# Side-chain replacements in a nanobody designed against NifW

Target, the nitrogenase-stabilizing/protective protein NifW from Vibrio: MNDRQKQQISALSSAEDFCEYFGIEYSKILLQTKRIPLLRMYHYLLASMEKETEHSFTDYQKALRIAYRQIEKGNELAFNPSNCDGCSDCD

Starting nanobody, numbered sequentially along its chain: QVQLVESGGGLVQPRGSLRLSCAASGFIFEIARMSWYRQAPGKEREMVSTINPVSGSTNYSDSVKGRFTISRDNAKNTVYLHMNSLKPEDTAVYYCNARLPGRNPWGQGTQVTVSS

Computed backbone of the complex, before any changes:
């Protein structure tokens, strides 16, 4: 991404701002109720991209679109390493 | 339950072709980085190819570049390895791998044998 795009992205603060910047149609109610799962999925997808390659606007857009689609389907990350759901011996 | 099931292996003549498939279940396939590895007898398991779930970028080991192609079909929860111009040194058990939050499941593997 060019420097102007990087600066514009750094000024975004809400899930709504990100969706509007990247042109993702969204339900306001869904973002209000699923904000945290959405952002966790989005950051996971961003972290899974190649670290040594500079990522394009389209890569960030695709990651957000994938994250939103998964939340819309009712999918969330199944495991959080900082949480130990349903186990009696958390490591 | 997370499962990765490889298929499509077999016996093939040199310069032949095979397509391996890996059917995935029990996780969100669209967000997983999918990879193929192989292990020949007496050797360590090595990376063959990987495909990124976001960018679609593919990566290949030097030994297979130009001969093998990885692809994914999110509608079928399946990753493929198209192998062309096969050589005896490609003989190995081929494994499917997924990278997920907190775990990296493996398939049971499918044998590919390239006869000399």
């Amino acid at each position: 991404m060019n420097d102007r795009q990087k600066q514009q992205i750094s000024a975004l603060s809400s899930a709504e701002d990100f969706c509007e910047y990247f042109g993702i149609e969204y339900s306001k109610i869904l973002l209000q109720t699923k904000r945290i799962p959405l952002l966790r999925m989005y950051h996971y997808l961003l972290a899974s991209m190649e670290k040594e390659t500079e990522h394009s606007f389209t890569d960030y857009q695709k990651a957000l679109r994938i994250a939103y689609r998964q939340i819309e389907k009712g999918n969330e990350l199944a495991f959080n390493p900082s949480n130990c759901d349903g186990c009696s011996d958390c490591d | 339950q997370v499962q990765l099931v490889e298929s499509g292996g077999g016996l093939v003549q040199p310069r032949g072709s095979l397509r391996l498939s890996c059917a995935a279940s029990g996780f969100i396939f669209e967000i997983a980085r999918m990879s193929w590895y192989r292990q020949a007898p007496g050797k360590e398991r090595e990376m063959v190819s990987t495909i990124n779930p976001v960018s679609g970028s593919t990566n290949y080991s030097d030994s297979v570049k130009g001969r093998f192609t990885i692809s994914r079909d999110n509608a079928k929860n399946t990753v493929y390895l198209h192998m062309n111009s096969l050589k005896p040194e490609d003989t190995a058990v081929y494994y499917c791998n997924a990278r997920l939050p907190g775990r990296n499941p493996w398939g049971q593997g499918t044998q590919v044998t390239v006869s000399s």

All structures and binding effects described here were predicted by computation, and none was measured.

1. The first round put glycine in place of the nanobody's Ser55, a CDR2 residue that grazed the target's Asp59 and Lys62. Binding was predicted to worsen, and the starting design remained the running best. Gly55 only brushed Lys62. The nanobody's Pro53 gained packing on the target's Leu45, but its Asn52 lost a hydrogen bond to the target's Ser48 backbone, perhaps because glycine loosened the loop.

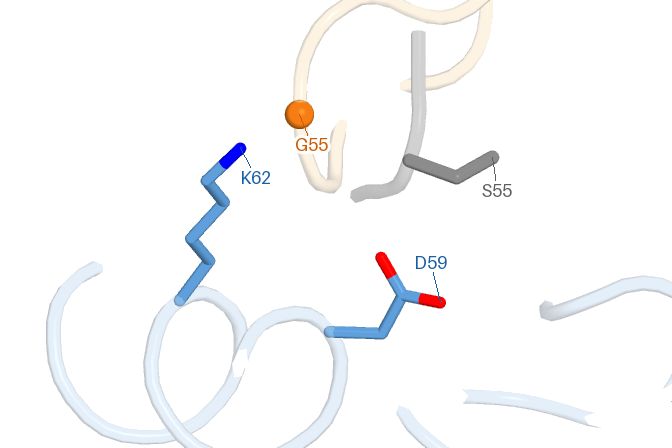
Glycine in place of Ser55 near the target's Asp59 and Lys62, with the old side chain gray, the new one orange and target residues blue. Here and below, any dashes link polar atoms that lie close in one sampled model; only those that persist from model to model count as bonds in the text.

2. In CDR3, proline went in place of Arg99, whose backbone hydrogen-bonded to the target's Tyr44, and glycine in place of Pro101, which lay against Tyr44 and Leu77. Modeling suggested essentially unchanged binding, and the pair was not kept. The pose shifted, leaving Pro99 grazing Tyr44 and Gly101 grazing the target's Asn83 and Asp85. The original CDR3 contacts were apparently dispensable in this arrangement.

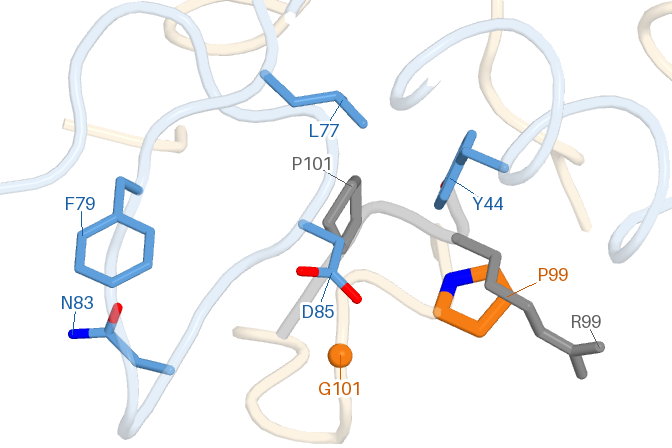
Proline in place of Arg99 and glycine in place of Pro101, with the target's Tyr44, Leu77, Asn83 and Asp85.

3. Arginine was tried in place of Glu30, a CDR1 residue that formed salt bridges with the target's Arg69 and Lys73 and a hydrogen bond with Gln70. It enhanced predicted binding and became the running best. Arg30 gave up those polar bonds and packed against Ile66 and Gln70. Exposed salt bridges often yield little once the cost of shedding water is paid, so covering this helix surface may have been worth more.

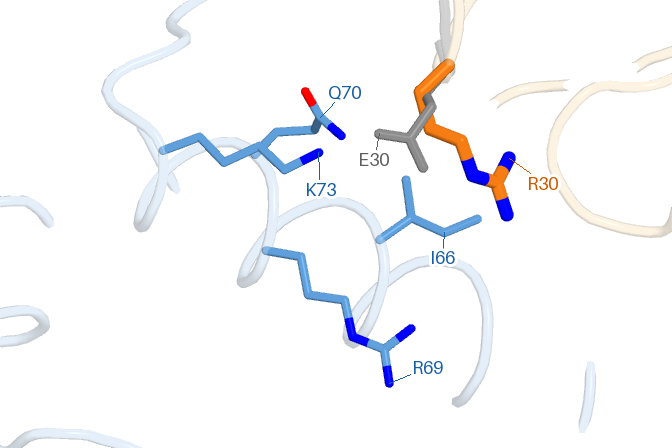
Arginine in place of Glu30, with the target's Ile66, Arg69, Gln70 and Lys73.

4. This round combined leucine in place of Ile31, lysine in place of Arg33 and proline in place of Asn52. Ile31 had rested on the target's Met41, Tyr44 and Leu45, Arg33 had no steady partner, and Asn52 bonded to the Ser48 backbone. Computed binding worsened, and the set was dropped. In a shifted pose, Leu31 packed on Met41 and Leu45 and bonded to Tyr44 through its backbone, Lys33 formed a salt bridge with the target's Glu50, and Pro52 merely brushed Ser48. Despite further new contacts from the nanobody's Pro53 and Ser55, its Val54 left the target's Ala63. Poorer nonpolar fit may have outweighed the gains, though no single replacement could be blamed.

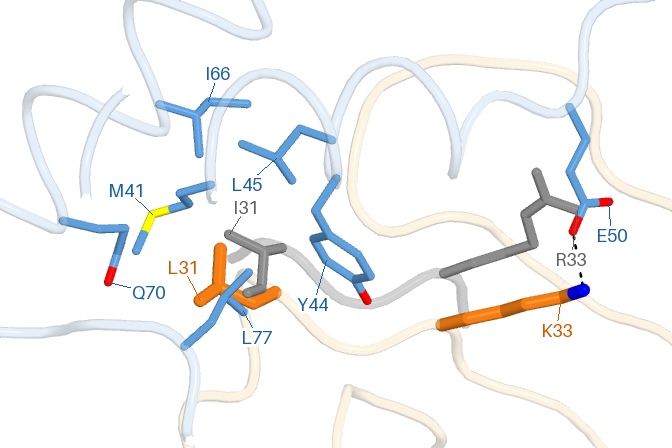
Leucine in place of Ile31 and lysine in place of Arg33, with the target's Met41, Tyr44, Leu45 and Glu50.

5. Lysine went in place of Arg30, which lay along the target's Ile66 and Gln70. The calculation suggested far poorer binding, so arginine stayed. Lys30 retained Ile66 but lost Gln70, while the nanobody's Ile31 gained a backbone hydrogen bond to the target's Tyr44. Positive charge alone evidently did not account for arginine's advantage. Its broad, flat guanidinium group may have fitted better, although the contacts hardly explained so large a drop.

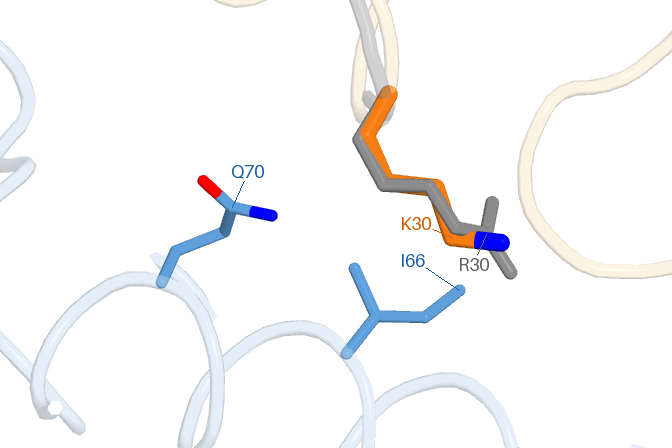
Lysine in place of Arg30, with the target's Ile66 and Gln70.

6. Lysine was modeled in place of Ser57, a CDR2 residue with no steady target contact. It appeared to leave predicted binding unaffected and was not retained. Lys57 only skimmed the target's Thr53, probably remaining mostly in solvent.

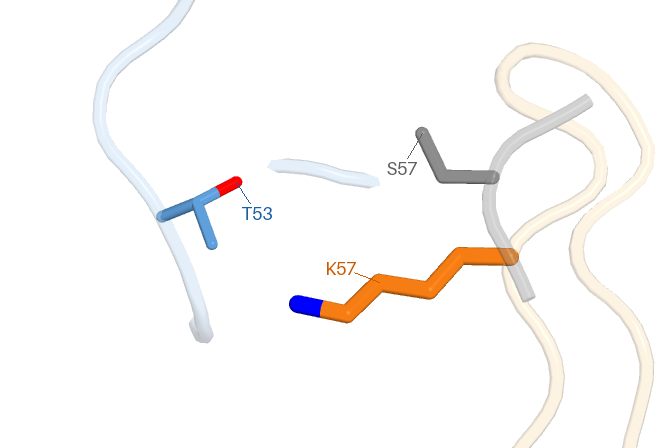
Lysine in place of Ser57, with the target's Thr53.

7. Tyrosine went in place of Val54, which nestled from CDR2 among the target's Leu45, Met49, Lys62, Ala63 and Ile66. Predicted binding worsened sharply, and valine was kept. The complex could not be modeled with confidence, so no new contacts could be assigned. A pocket that fitted valine probably lacked room for a phenolic ring.

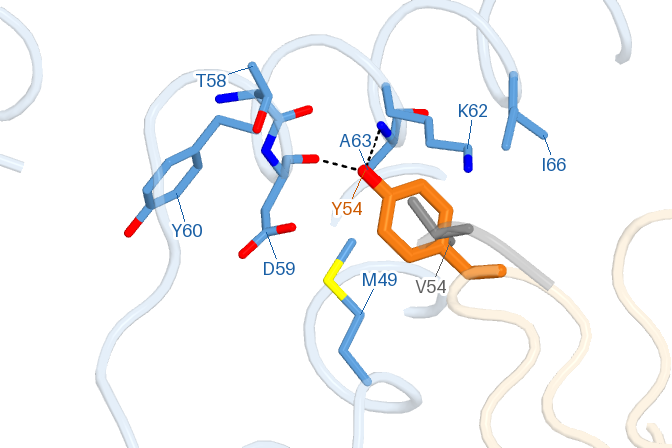
Tyrosine in place of Val54, with target residues including Met49, Lys62, Ala63 and Ile66.

8. Phenylalanine in place of Val54, in the same pocket, was paired with glycine in place of Arg99, the backbone partner of the target's Tyr44. Modeling pointed to much poorer binding, and both were discarded. Again no reliable pose emerged. Crowding by an aromatic ring would agree with round 7, but a more flexible CDR3 could also have contributed.

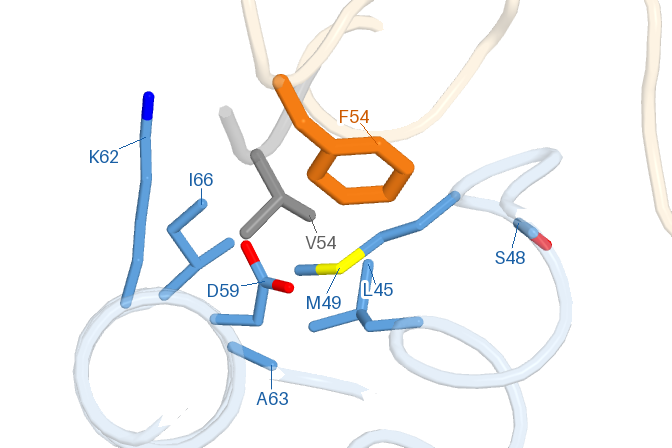
Phenylalanine in place of Val54, with target residues including Leu45, Met49, Ala63 and Ile66.

9. Glutamine was tried in place of Asn52, which hydrogen-bonded to the target's Ser48 backbone. Computed binding appeared unaffected, and the running best stood. The longer amide lost that bond and lay against the target's Glu50, while the nanobody's Ile31 slipped off the target's Met41. The Ser48 bond therefore seemed replaceable.

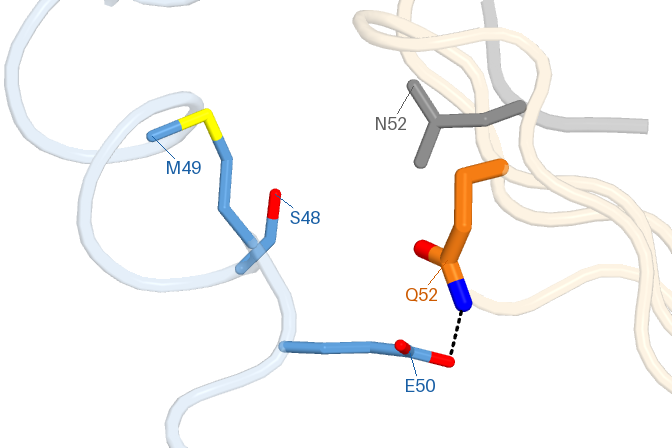
Glutamine in place of Asn52, with the target's Ser48, Met49 and Glu50.

10. Leucine in place of Ile31, which covered the target's Met41, Tyr44 and Leu45, accompanied glycine in place of Val54, the occupant of the neighboring pocket. Predicted binding fell steeply, and neither was kept. No dependable pose was found. Since Leu31 had allowed one in round 4, emptying the pocket was the likelier cause, though it was not tested alone.

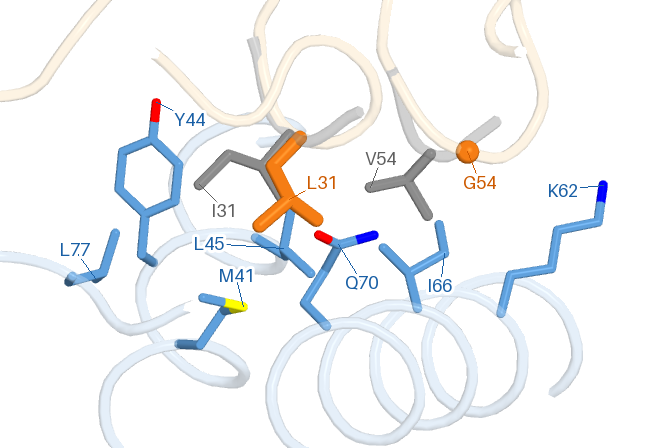
Leucine in place of Ile31 and glycine in place of Val54, laid onto the earlier pose, with target residues including Met41, Tyr44, Leu45 and Ile66.

11. Alanine went in place of Gly102, a CDR3 residue without a lasting target contact. The model suggested unchanged binding, and glycine stayed. Ala102 likewise found no partner, so its methyl group presumably had little to act on.

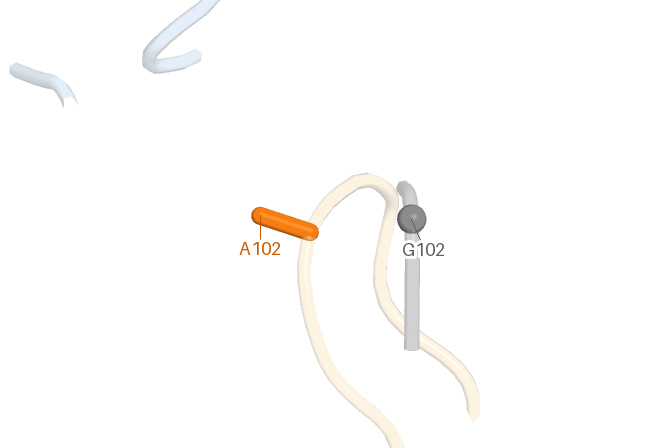
Alanine in place of Gly102, with no target residue near enough to be drawn.

12. Leucine in place of Ile31 was combined with phenylalanine in place of Asn52, altering the contacts with the target's Met41, Tyr44 and Leu45 and with its Ser48 backbone, respectively. The pair impaired predicted binding and was set aside. Leu31 kept Met41 and Leu45 but not Tyr44. Phe52 lay on the target's Met49 and Glu50, and the nanobody's Asn59 bonded to Glu50. As in round 4, leucine no longer packed on Tyr44, hinting that isoleucine's branching suited this patch better.

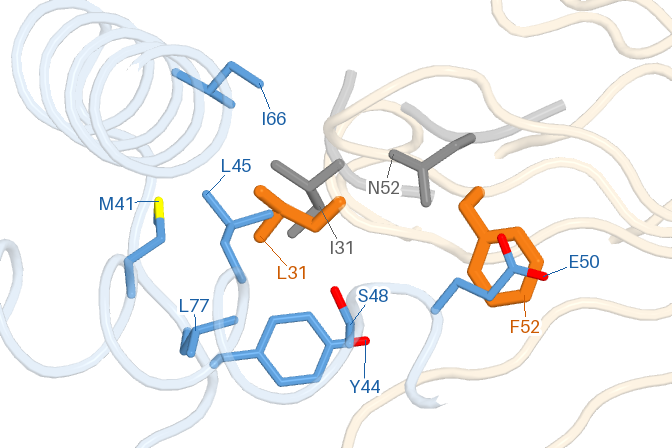
Leucine in place of Ile31 and phenylalanine in place of Asn52, with target residues including Tyr44, Leu45, Ser48 and Glu50.

13. Histidine went in place of Arg33, which had no steady partner, and leucine in place of Ser55, which skimmed the target's Met49, Asp59 and Lys62. Binding was predicted to improve, and both entered the running best. His33 packed against and hydrogen-bonded to the target's Ser48, while Leu55 settled on Met49 and Asp59. The nanobody also gained hydrogen bonds from its Ile31 backbone to the target's Tyr44 and from its Ser57 to the target's Glu50. Both replacements plausibly filled unused surface, and their shares could not be separated.

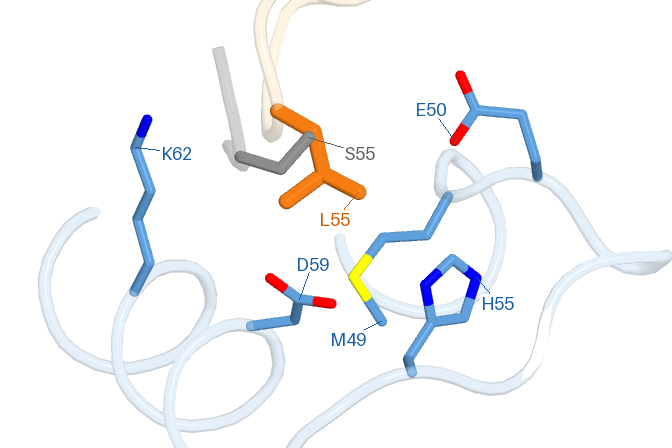
Leucine in place of Ser55, with target residues including Met49, Asp59 and Lys62.

14. Aspartate was tried in place of Leu55, which rested on the target's Met49 and Asp59. The calculation suggested poorer binding, so leucine remained. Asp55 only grazed Met49 and Lys62. The nanobody's Val54 backbone and Ser57 lost hydrogen bonds to the target's Lys62 and Glu50, respectively, although Arg30 escaped the like charge of Lys62. A short carboxylate probably covered methionine poorly and was repelled by Asp59.

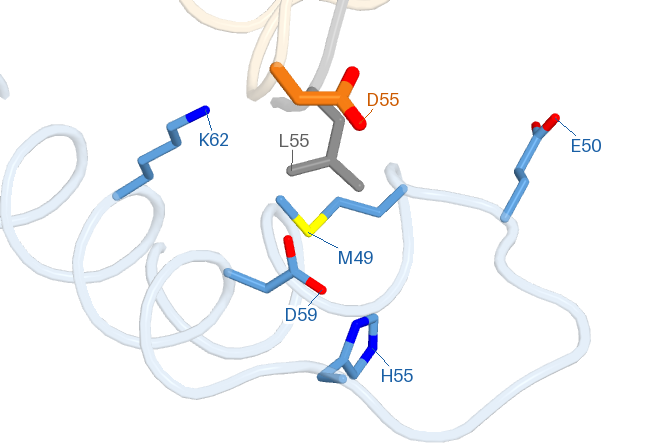
Aspartate in place of Leu55, with target residues including Met49, Asp59 and Lys62.

15. This round put phenylalanine in place of Ile31, methionine in place of Leu55 and threonine in place of Arg99. Ile31 had covered the target's Met41, Tyr44 and Leu45, Leu55 had lain on Met49 and Asp59, and Arg99 by then only brushed Tyr44. Modeled binding was severely impaired, and all were rejected. No trustworthy pose resulted. Excess bulk at position 31 was a plausible but unisolated cause.

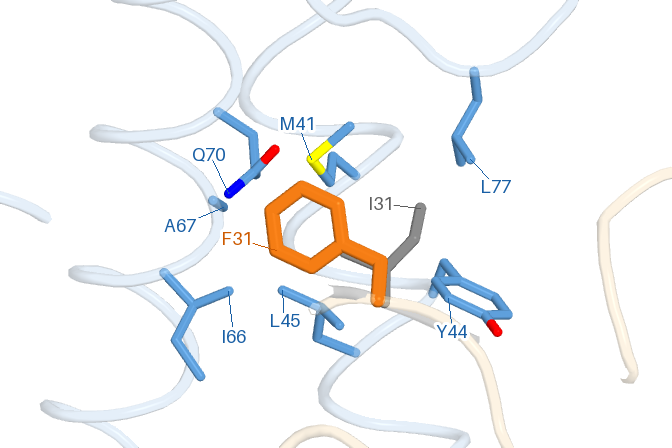
Phenylalanine in place of Ile31, laid onto the earlier pose, with target residues including Met41, Tyr44, Leu45 and Ile66.

16. Alanine went in place of Asn52, lysine in place of Ser57 and serine in place of Arg103. Asn52 had bonded to the target's Ser48 backbone and Ser57 to its Glu50, while Arg103 in CDR3 had no steady partner. Predicted binding improved, and this became the running best. Ala52 grazed Ser48, Lys57 lay against Glu50, and Ser103 remained free. The nanobody's Val54 gained packing on the target's Ile66, while Arg30 left Gln70 and His33 lost its hydrogen bond to Ser48. A smaller residue 52 may have let CDR2 seat more closely. Lys57 alone had been neutral in round 6, in a different background, so the credit could not be assigned.

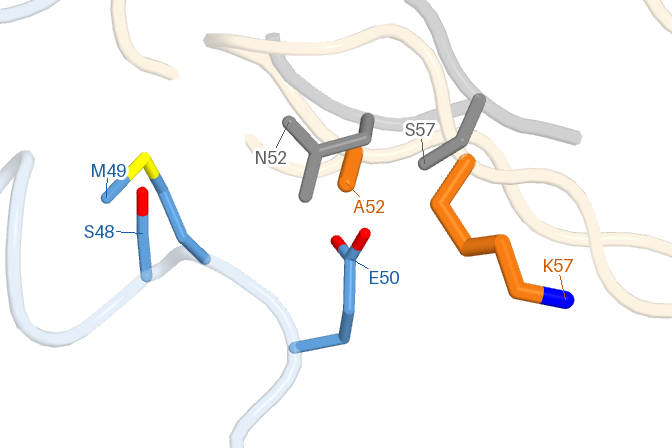
Alanine in place of Asn52 and lysine in place of Ser57, with the target's Ser48, Met49 and Glu50.

The design from round 16 was the best overall, with a confidently modeled interface and far better predicted binding than the start. It carried Arg30, His33, Ala52, Leu55, Lys57 and Ser103.

Its sequence: QVQLVESGGGLVQPRGSLRLSCAASGFIFRIAHMSWYRQAPGKEREMVSTIAPVLGKTNYSDSVKGRFTISRDNAKNTVYLHMNSLKPEDTAVYYCNARLPGSNPWGQGTQVTVSS

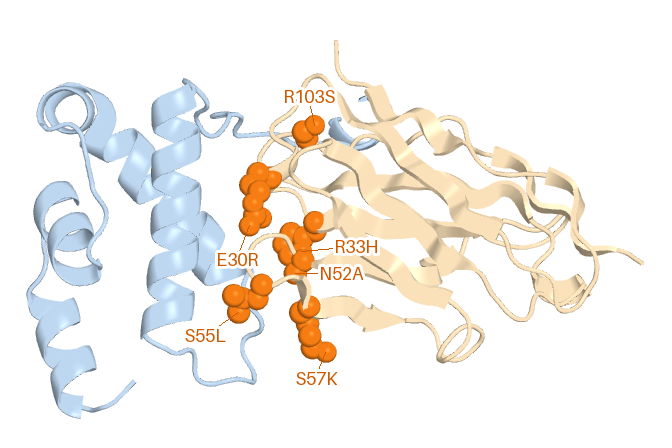
The final complex, with the target pale blue, the nanobody pale orange and side chains that differ from the start as orange spheres.

The predictions favored compact, branched nonpolar side chains at the center of the interface: the nanobody's Ile31 on the target's Met41, Tyr44 and Leu45, and its Val54 among Leu45, Met49, Ala63 and Ile66. Around these, they favored arginine at 30 against the target's Ile66 and leucine at 55 over Met49 and Asp59. Histidine at 33 by the target's Ser48, alanine at 52 and lysine at 57 by Glu50 were favored only in combinations. The nanobody's Ile28, on the target's Gln70 and Asn75, was never varied, and CDR3 seemed comparatively tolerant.

The predictions disfavored lysine or glutamate at 30, glycine or aspartate at 55, and every variant that altered Ile31 or Val54, above all those with an aromatic ring at either position or glycine at 54. On the whole, close fit to the target's helices appeared to matter more than added salt bridges or hydrogen bonds.